# Reading Mutations at a Nanobody–Toxin Interface

The target is a toxin from Aurantimonas sp. 22II-16-19i, or possibly one domain of it: MKIAWSDEKDAILKQQYGFGFDRVVVALSAERLLDERAHPNRVRYPHQYQWIVEIDGYAWVVPFVRRADGVFFKTMYPSRKATKHYLESRK

The starting binder is a nanobody of 113 residues: DVQLQASGGGSVQAGGSLRLSCVASQNISGMLAVGWYRQVPGSQRERVALIASRRIRYAGSVEGRFTISRDNAKNSIYLQMNNLKPEDSAVYYCRAAGLLEYWGQGTQVTVSS

Here is the predicted structure of the unmutated complex.
Amino acid sequence: MKIAWSDEKDAILKQQYGFGFDRVVVALSAERLLDERAHPNRVRYPHQYQWIVEIDGYAWVVPFVRRADGVFFKTMYPSRKATKHYLESRK
Amino acid sequence: DVQLQASGGGSVQAGGSLRLSCVASQNISGMLAVGWYRQVPGSQRERVALIASRRIRYAGSVEGRFTISRDNAKNSIYLQMNNLKPEDSAVYYCRAAGLLEYWGQGTQVTVSS
Repeated sequence: MKIAWSDEKDAILKQQYGFGFDRVVVALSAERLLDERAHPNRVRYPHQYQWIVEIDGYAWVVPFVRRADGVFFKTMYPSRKATKHYLESRK
Repeated sequence: DVQLQASGGGSVQAGGSLRLSCVASQNISGMLAVGWYRQVPGSQRERVALIASRRIRYAGSVEGRFTISRDNAKNSIYLQMNNLKPEDSAVYYCRAAGLLEYWGQGTQVTVSS
């Protein structure tokens, strides 16, 4: 049972944001999953889903795919729109 | 391997109520998300309701009329459907998802005018 990602992408994310995919794993373990949704571009990404997770009070979008033995995170990015929608309306 | 068994569908007049049940063969308390989806012939399966961790989300078309709940002690997921409309007619599928995902076989809901 595995959560996986590209080490190259993770390094880019750490340089850009100061942290990477391991913070998503922490958020999931801490019951900070806000939503799971199909990727909005179903034509280009017909089998991708997105987890919306709370990290440090802000909502992050985490596109992923499921494999036979777990999930593969594609990327992560913070979202002002998701923060307003999921965190301001839920509190 | 988790197996999900959906039940509780049937025929009802508009304005009526139904309660769907989904029983898992194993403990689902560790699943990240559980939910109900529906599909009419010729269309894609659409999400109706989701519990993500401890948060609940509904499709806009059912909000205020449908209630999802989860009873981990009974390994069960429920969908209470009130004030049913003909547009709610579909096959309803339950889903339990963590790192893997599992689907129920579906239960037919038919709402007549």

Residues are numbered sequentially along each chain, not by an antibody scheme. The site includes the target's stretch from Glu31 to Glu36, along with its Leu28, Trp51, Arg66, Tyr86 and N-terminus.

The binder's Leu32, in CDR1, rests against target Leu28 and Trp51. CDR2 lies along target residues 31 to 35, and framework Arg47 pairs with target Asp35. CDR3 meets the target's Glu36, Arg66 and N-terminus.

Every structure and outcome here comes from prediction rather than measurement. Each design is made from the incumbent, the best design so far, and compared with it.

## 1. R95K and E101K

Would you expect R95K with E101K to help the binder engage the target? No, the pair is predicted to hinder engagement severely.

In CDR3, Arg95 forms a salt bridge with target Glu36, and Glu101 lies against target Arg66. The variant has no reliable pose, so its contacts are unknown. Reversing a negative charge beside an arginine may be costly, but neither mutation can be blamed alone.

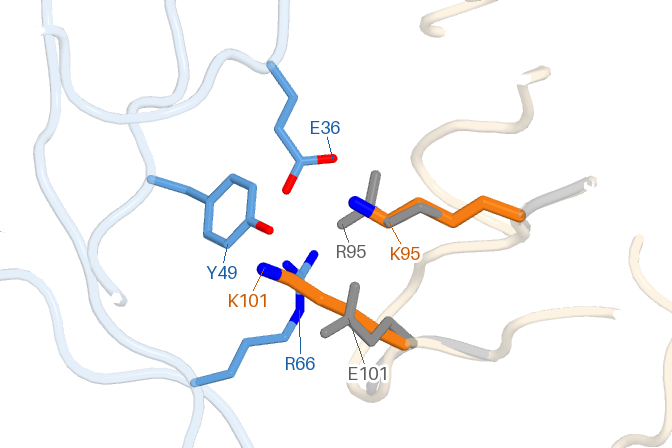
R95K and E101K are overlaid on the earlier pose, with old side chains gray, new ones orange, and target Glu36, Tyr49 and Arg66 blue. Here and below, any dashes link polar atoms that lie close in one sampled model; a bond that most other predictions lack is treated as absent in the text.

## 2. S53G

Which should bind more tightly, the S53G variant or the incumbent? Neither; they look equivalent in prediction, so the incumbent stays.

CDR2's Ser53 rests on target Glu31, whereas glycine only grazes Glu31 and Leu33. Meanwhile, binder Arg55 trades its salt bridge with target Glu54 for a hydrogen bond to the backbone of target Tyr86. These changes may offset one another.

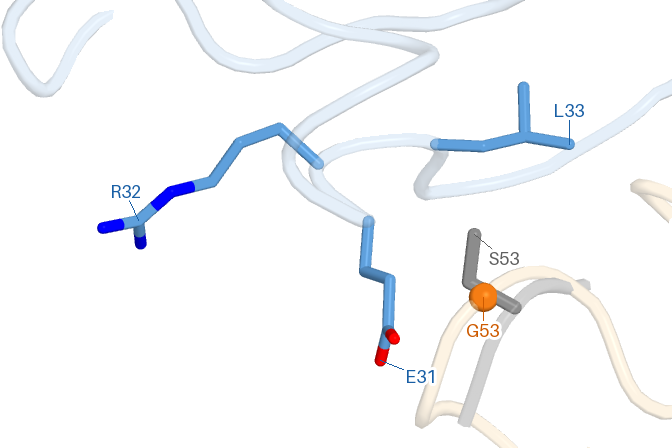
S53G is shown with target Glu31, Arg32 and Leu33.

## 3. G98I

What is the verdict on G98I? It is predicted to be highly detrimental.

Gly98, in CDR3, hydrogen-bonds through its backbone to target Arg66. With isoleucine, the binder cannot be placed with confidence. A bulky, branched side chain may disfavor the loop shape that presents this backbone.

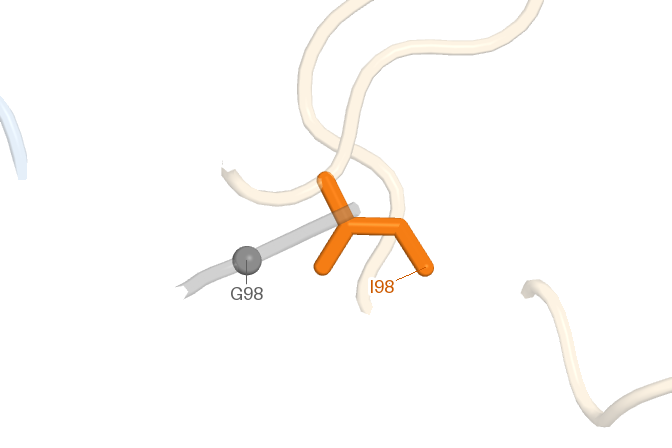
G98I is shown with no target residue near enough to draw.

## 4. A97Q

Would you expect A97Q to improve engagement? No, predicted engagement is much poorer.

CDR3's Ala97 only brushes target Glu36 and Arg66. Glutamine could in principle hydrogen-bond to either, yet no dependable complex emerges. Perhaps there is too little room for a longer side chain.

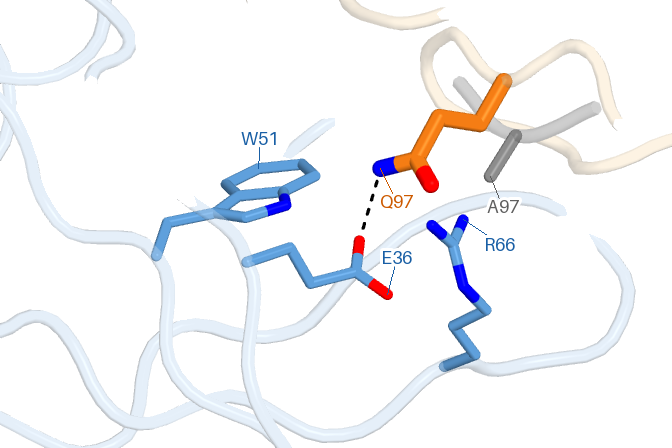
A97Q is shown with target Glu36, Trp51 and Arg66.

## 5. R55G and R95I

Compare the variant carrying R55G and R95I with the incumbent: which should bind more tightly? The incumbent, by a wide predicted margin.

Arg55 in CDR2 touches target Leu34 and pairs with target Glu54, while Arg95 in CDR3 pairs with target Glu36. Neither replacement can form a salt bridge, and the variant's pose is uncertain. The cost of each mutation cannot be separated.

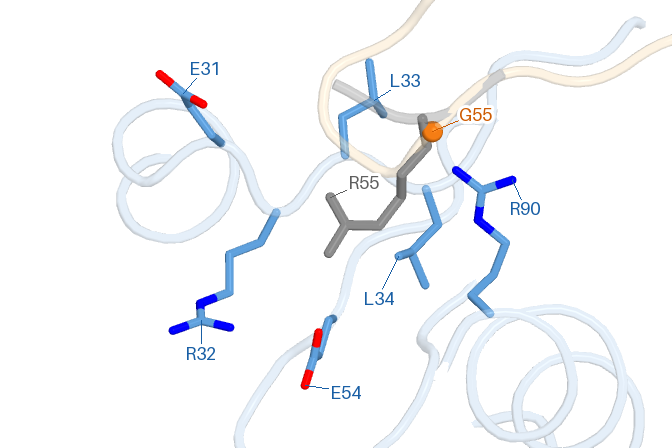
R55G is overlaid on the earlier pose near target Leu34, Glu54 and Arg90.

## 6. E101Y

How does E101Y fare? The computed effect is strongly detrimental.

Tyrosine replaces the CDR3 glutamate lying against target Arg66, and no convincing pose remains. Binder Arg95 is also near that arginine, so the acid may help two positive charges sit together, a job a neutral ring would do less well.

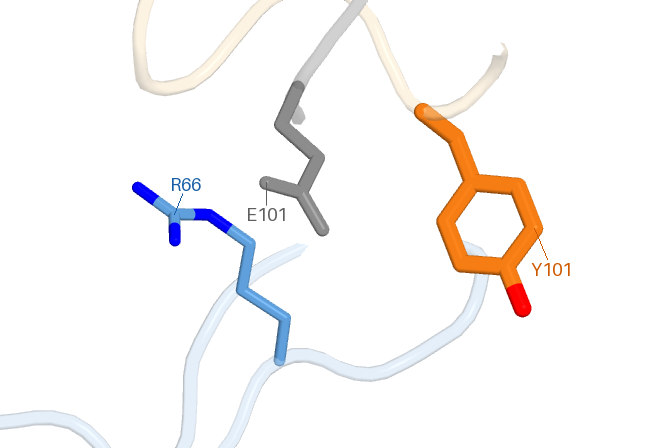
E101Y is overlaid on the earlier pose beside target Arg66.

## 7. A97E

Should A97E help the binder engage? No, it is expected to hinder engagement greatly.

In place of alanine's light contact, this CDR3 glutamate might attract target Arg66 or repel target Glu36, but the pose is too uncertain to tell. Since neutral glutamine also fares badly, size is the simpler inference.

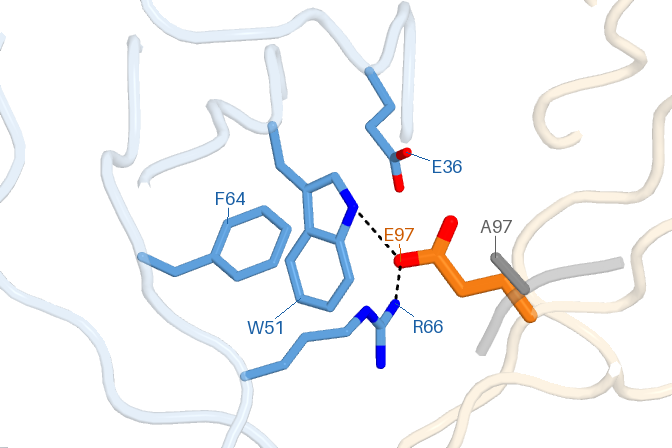
A97E is shown with target Glu36, Trp51, Phe64 and Arg66.

## 8. G98K

Between the G98K variant and the incumbent, which should hold the target more tightly? The incumbent is predicted to, by far.

Lysine puts a long, positive side chain where the CDR3 backbone bonds to target Arg66. Repulsion or a changed loop shape could explain the result, though there is no trustworthy pose to check.

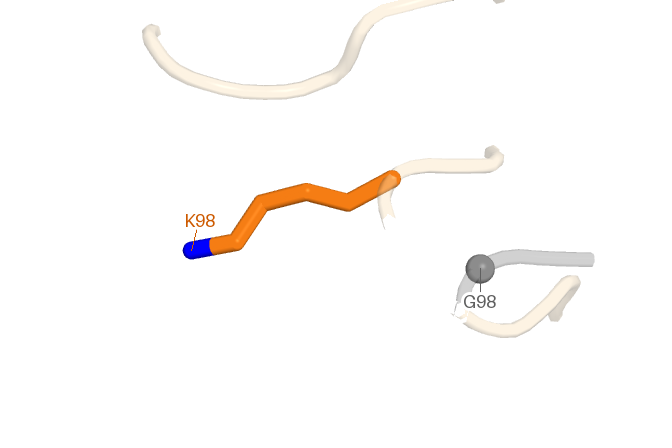
G98K is shown with no target residue within drawing range.

## 9. L99K and L100G

What is the verdict on L99K with L100G? The pair is predicted to be very detrimental.

In CDR3, Leu99 nestles against target Met1, Lys2, Ile3 and Val71, and Leu100 against target Met1 and Asp69. The variant finds no clear placement. Adding a charge and deleting a side chain probably spoils this largely nonpolar contact, in unknown shares.

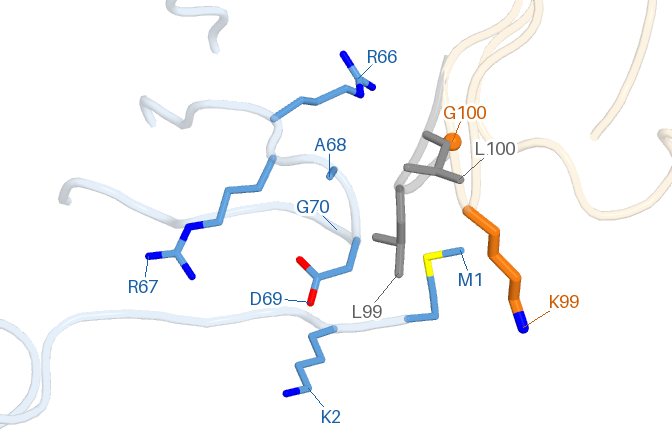
L99K and L100G are overlaid on the earlier pose near target Met1, Lys2, Arg66 and Asp69.

## 10. A52P and R95G

Would you expect A52P with R95G to aid engagement? No, modelled engagement is far worse.

CDR2's Ala52 sits against target Leu33, and CDR3's Arg95 pairs with target Glu36. Proline restricts the backbone, while glycine gives up the salt bridge. Either could explain why the complex cannot be reliably modelled.

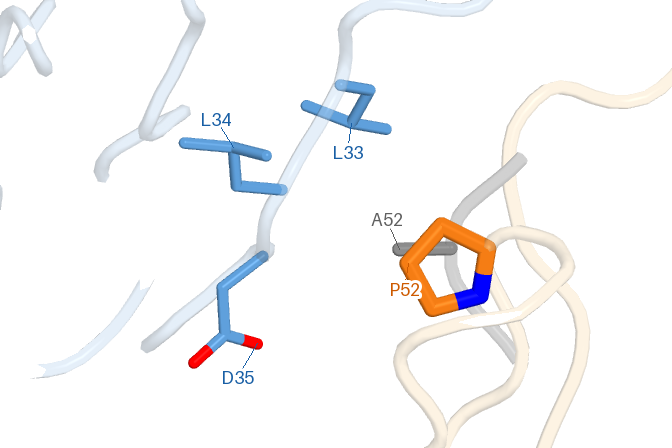
A52P is overlaid on the earlier pose near target Leu33, Leu34 and Asp35.

## 11. R55S

Compare the R55S variant with the incumbent: which should bind more tightly? The variant is predicted to, and it becomes the incumbent.

CDR2's Arg55 pairs with target Glu54 but also lies near the positive target Arg90. Serine sheds both interactions and keeps the contact with target Leu34. Binder Ser53 gains contact with target Leu33, while binder Arg54 loses its packing against target Glu31. Relief of repulsion may outweigh the lost salt bridge.

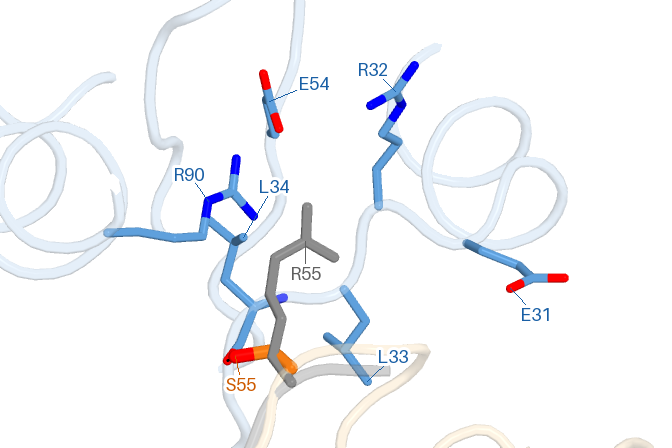
R55S is shown with target Leu33, Leu34, Glu54 and Arg90.

## 12. R57H

How does R57H fare? It is predicted to be beneficial, and is carried forward with R55S.

In the incumbent, CDR2's Arg57 leans on target Tyr86. Histidine keeps that contact, adds one with target Asp35 and hydrogen-bonds to the backbone of target Leu34. The compact ring seems to suit this strand, even though binder Arg54 now lies near the like-charged target Arg32.

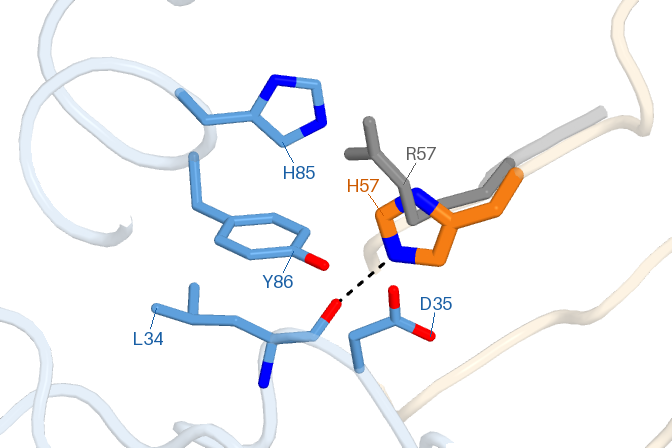
R57H is shown with target Leu34, Asp35, His85 and Tyr86.

## 13. L32F and S55N

Would you expect L32F with S55N to help? Yes, predicted engagement improves, and both join His57 in the new incumbent.

In CDR1, Phe32 keeps leucine's contacts with target Leu28 and Trp51 and also reaches target Leu33. In CDR2, Asn55 still touches target Leu34 and adds a hydrogen bond to the backbone of target Leu33. The like-charge approach of binder Arg54 to target Arg32 disappears. Fuller hydrophobic packing and the new bond may both help, but the credit belongs to the pair.

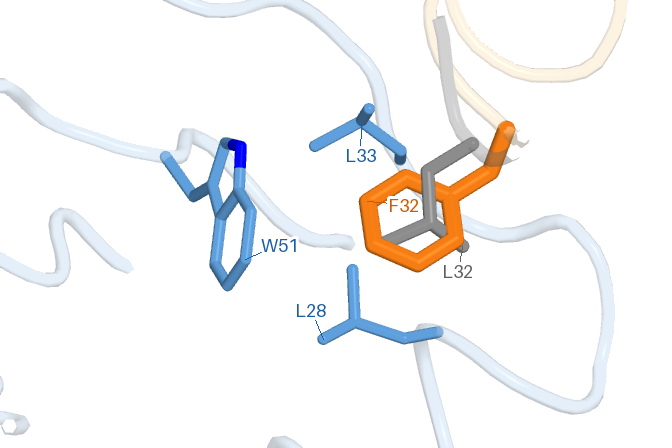
L32F is shown with target Leu28, Leu33 and Trp51.

## 14. G98V and L99V

Which should bind more tightly, the variant with G98V and L99V or the incumbent? The prediction heavily favors the incumbent.

Both CDR3 residues now bond through their backbones to target Arg66, and Leu99 also touches target Met1 and Ile3. With two valines, the pose is unresolved. Branching next to the backbone may distort the loop, as suspected for G98I, though shortening residue 99 could also matter.

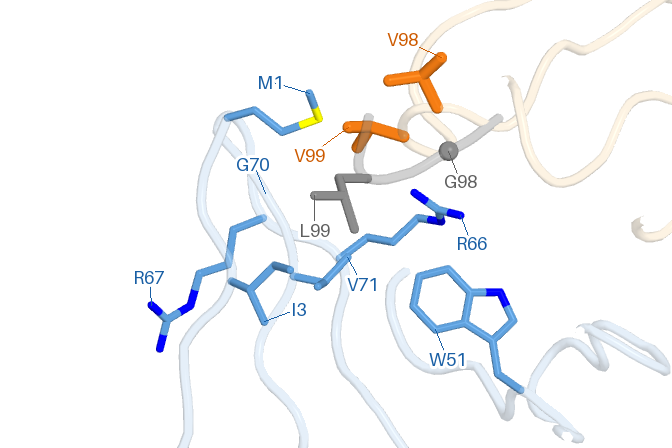
G98V and L99V are overlaid on the earlier pose near target Met1, Ile3, Arg66 and Val71.

## 15. R95K and L99H

What is the verdict on R95K with L99H? The pair is predicted to be detrimental and is not kept.

In CDR3, Lys95 preserves the salt bridge with target Glu36 and is no longer close to target Arg66. His99 keeps the backbone bond to Arg66 but touches target Lys2 instead of Met1 and Ile3. Binder Glu101 now lies near the like-charged target Glu36, and binder Phe32 loses target Leu33. Poorer nonpolar packing is a plausible cause, but neither mutation is isolated.

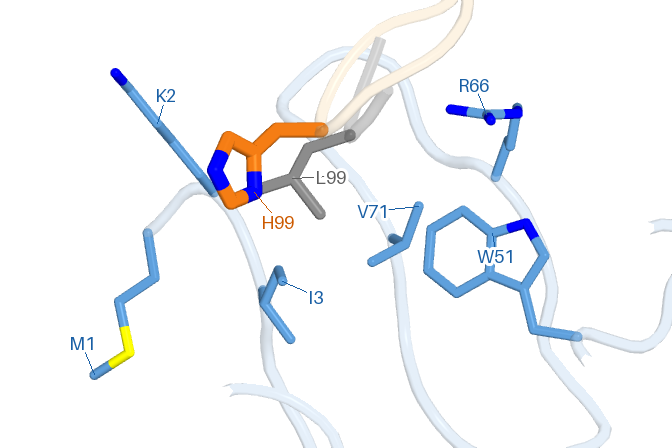
L99H is shown with target Met1, Lys2, Ile3 and Arg66.

## 16. S53R

Should S53R help the binder engage? No, it is predicted to be a major hindrance.

CDR2's Ser53 now fits against target Glu31 and Leu33 and hydrogen-bonds to the latter's backbone. Arginine might seem a partner for Glu31, yet it yields no credible pose. Glycine's neutral result in the starting design suggests that the trouble is bulk, or positive charge near target Arg32.

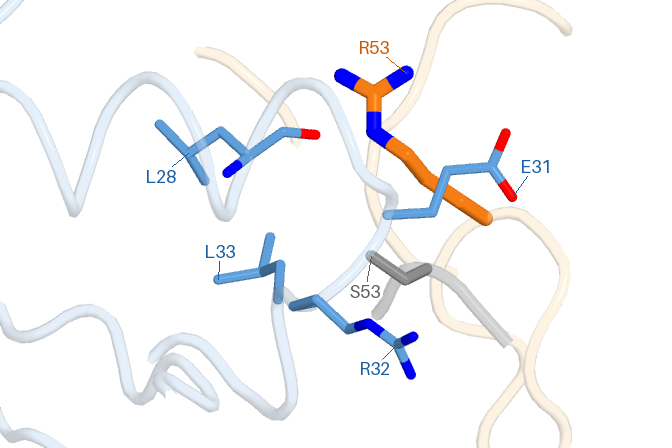
S53R is shown with target Leu28, Glu31, Arg32 and Leu33.

## 17. F32Y and G98D

Compare the variant carrying F32Y and G98D with the incumbent: which should bind more tightly? Neither; their predicted binding is about equal, and the incumbent stays.

CDR1's Tyr32 retains target Leu28 and Trp51 but loses Leu33. CDR3's Asp98 preserves the backbone bond to target Arg66, so glycine is not essential there. Aspartate often tolerates loop shapes favored by glycine, and its charge may suit the nearby arginine. The two mutations could also have opposing effects.

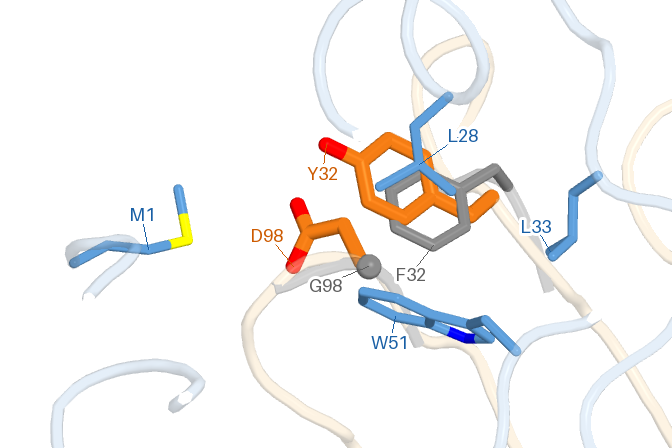
F32Y and G98D are shown with target Met1, Leu28, Leu33 and Trp51.

## What this target wants

The best design carries L32F, R55N (by way of serine) and R57H. It is predicted to bind far better than the start, with a confidently modelled interface.

Its sequence is: DVQLQASGGGSVQAGGSLRLSCVASQNISGMFAVGWYRQVPGSQRERVALIASRNIHYAGSVEGRFTISRDNAKNSIYLQMNNLKPEDSAVYYCRAAGLLEYWGQGTQVTVSS

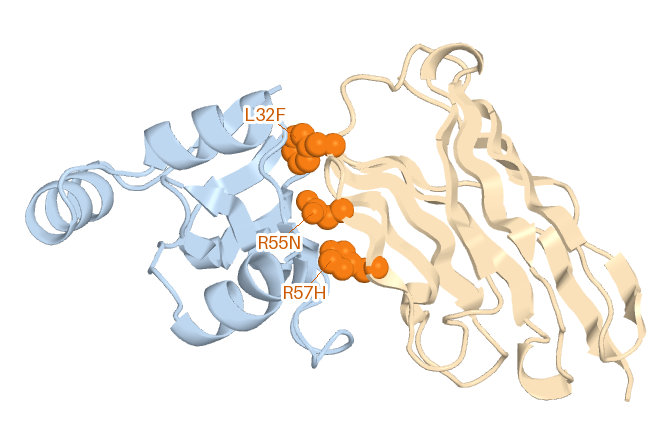
The whole final complex is shown with the target pale blue, the binder pale orange and the side chains that differ from the start as orange spheres.

The predictions favor compact polar side chains in CDR2 that reach the target's backbone: Ser53 and Asn55 bond to target Leu33, and His57 to target Leu34. They also favor a large nonpolar residue at binder position 32, against target Leu28, Leu33 and Trp51. Binder Arg47, Arg54 and Arg95 form salt bridges with target Asp35, Glu31 and Glu36 respectively, though none is tested alone.

In CDR3, the predictions favor a small residue at 97, a backbone at 98 and 99 that can bond to target Arg66, leucine at 99 for target Met1 and Ile3, and glutamate at 101, which lies against target Arg66 and hydrogen-bonds to target Tyr49.

They disfavor arginine at binder positions 53, 55 and 57, glutamine or glutamate at 97, isoleucine or lysine at 98, and tyrosine at 101. Replacing the binder's Arg95 or Leu99 also looks risky, although that evidence comes only from paired mutations.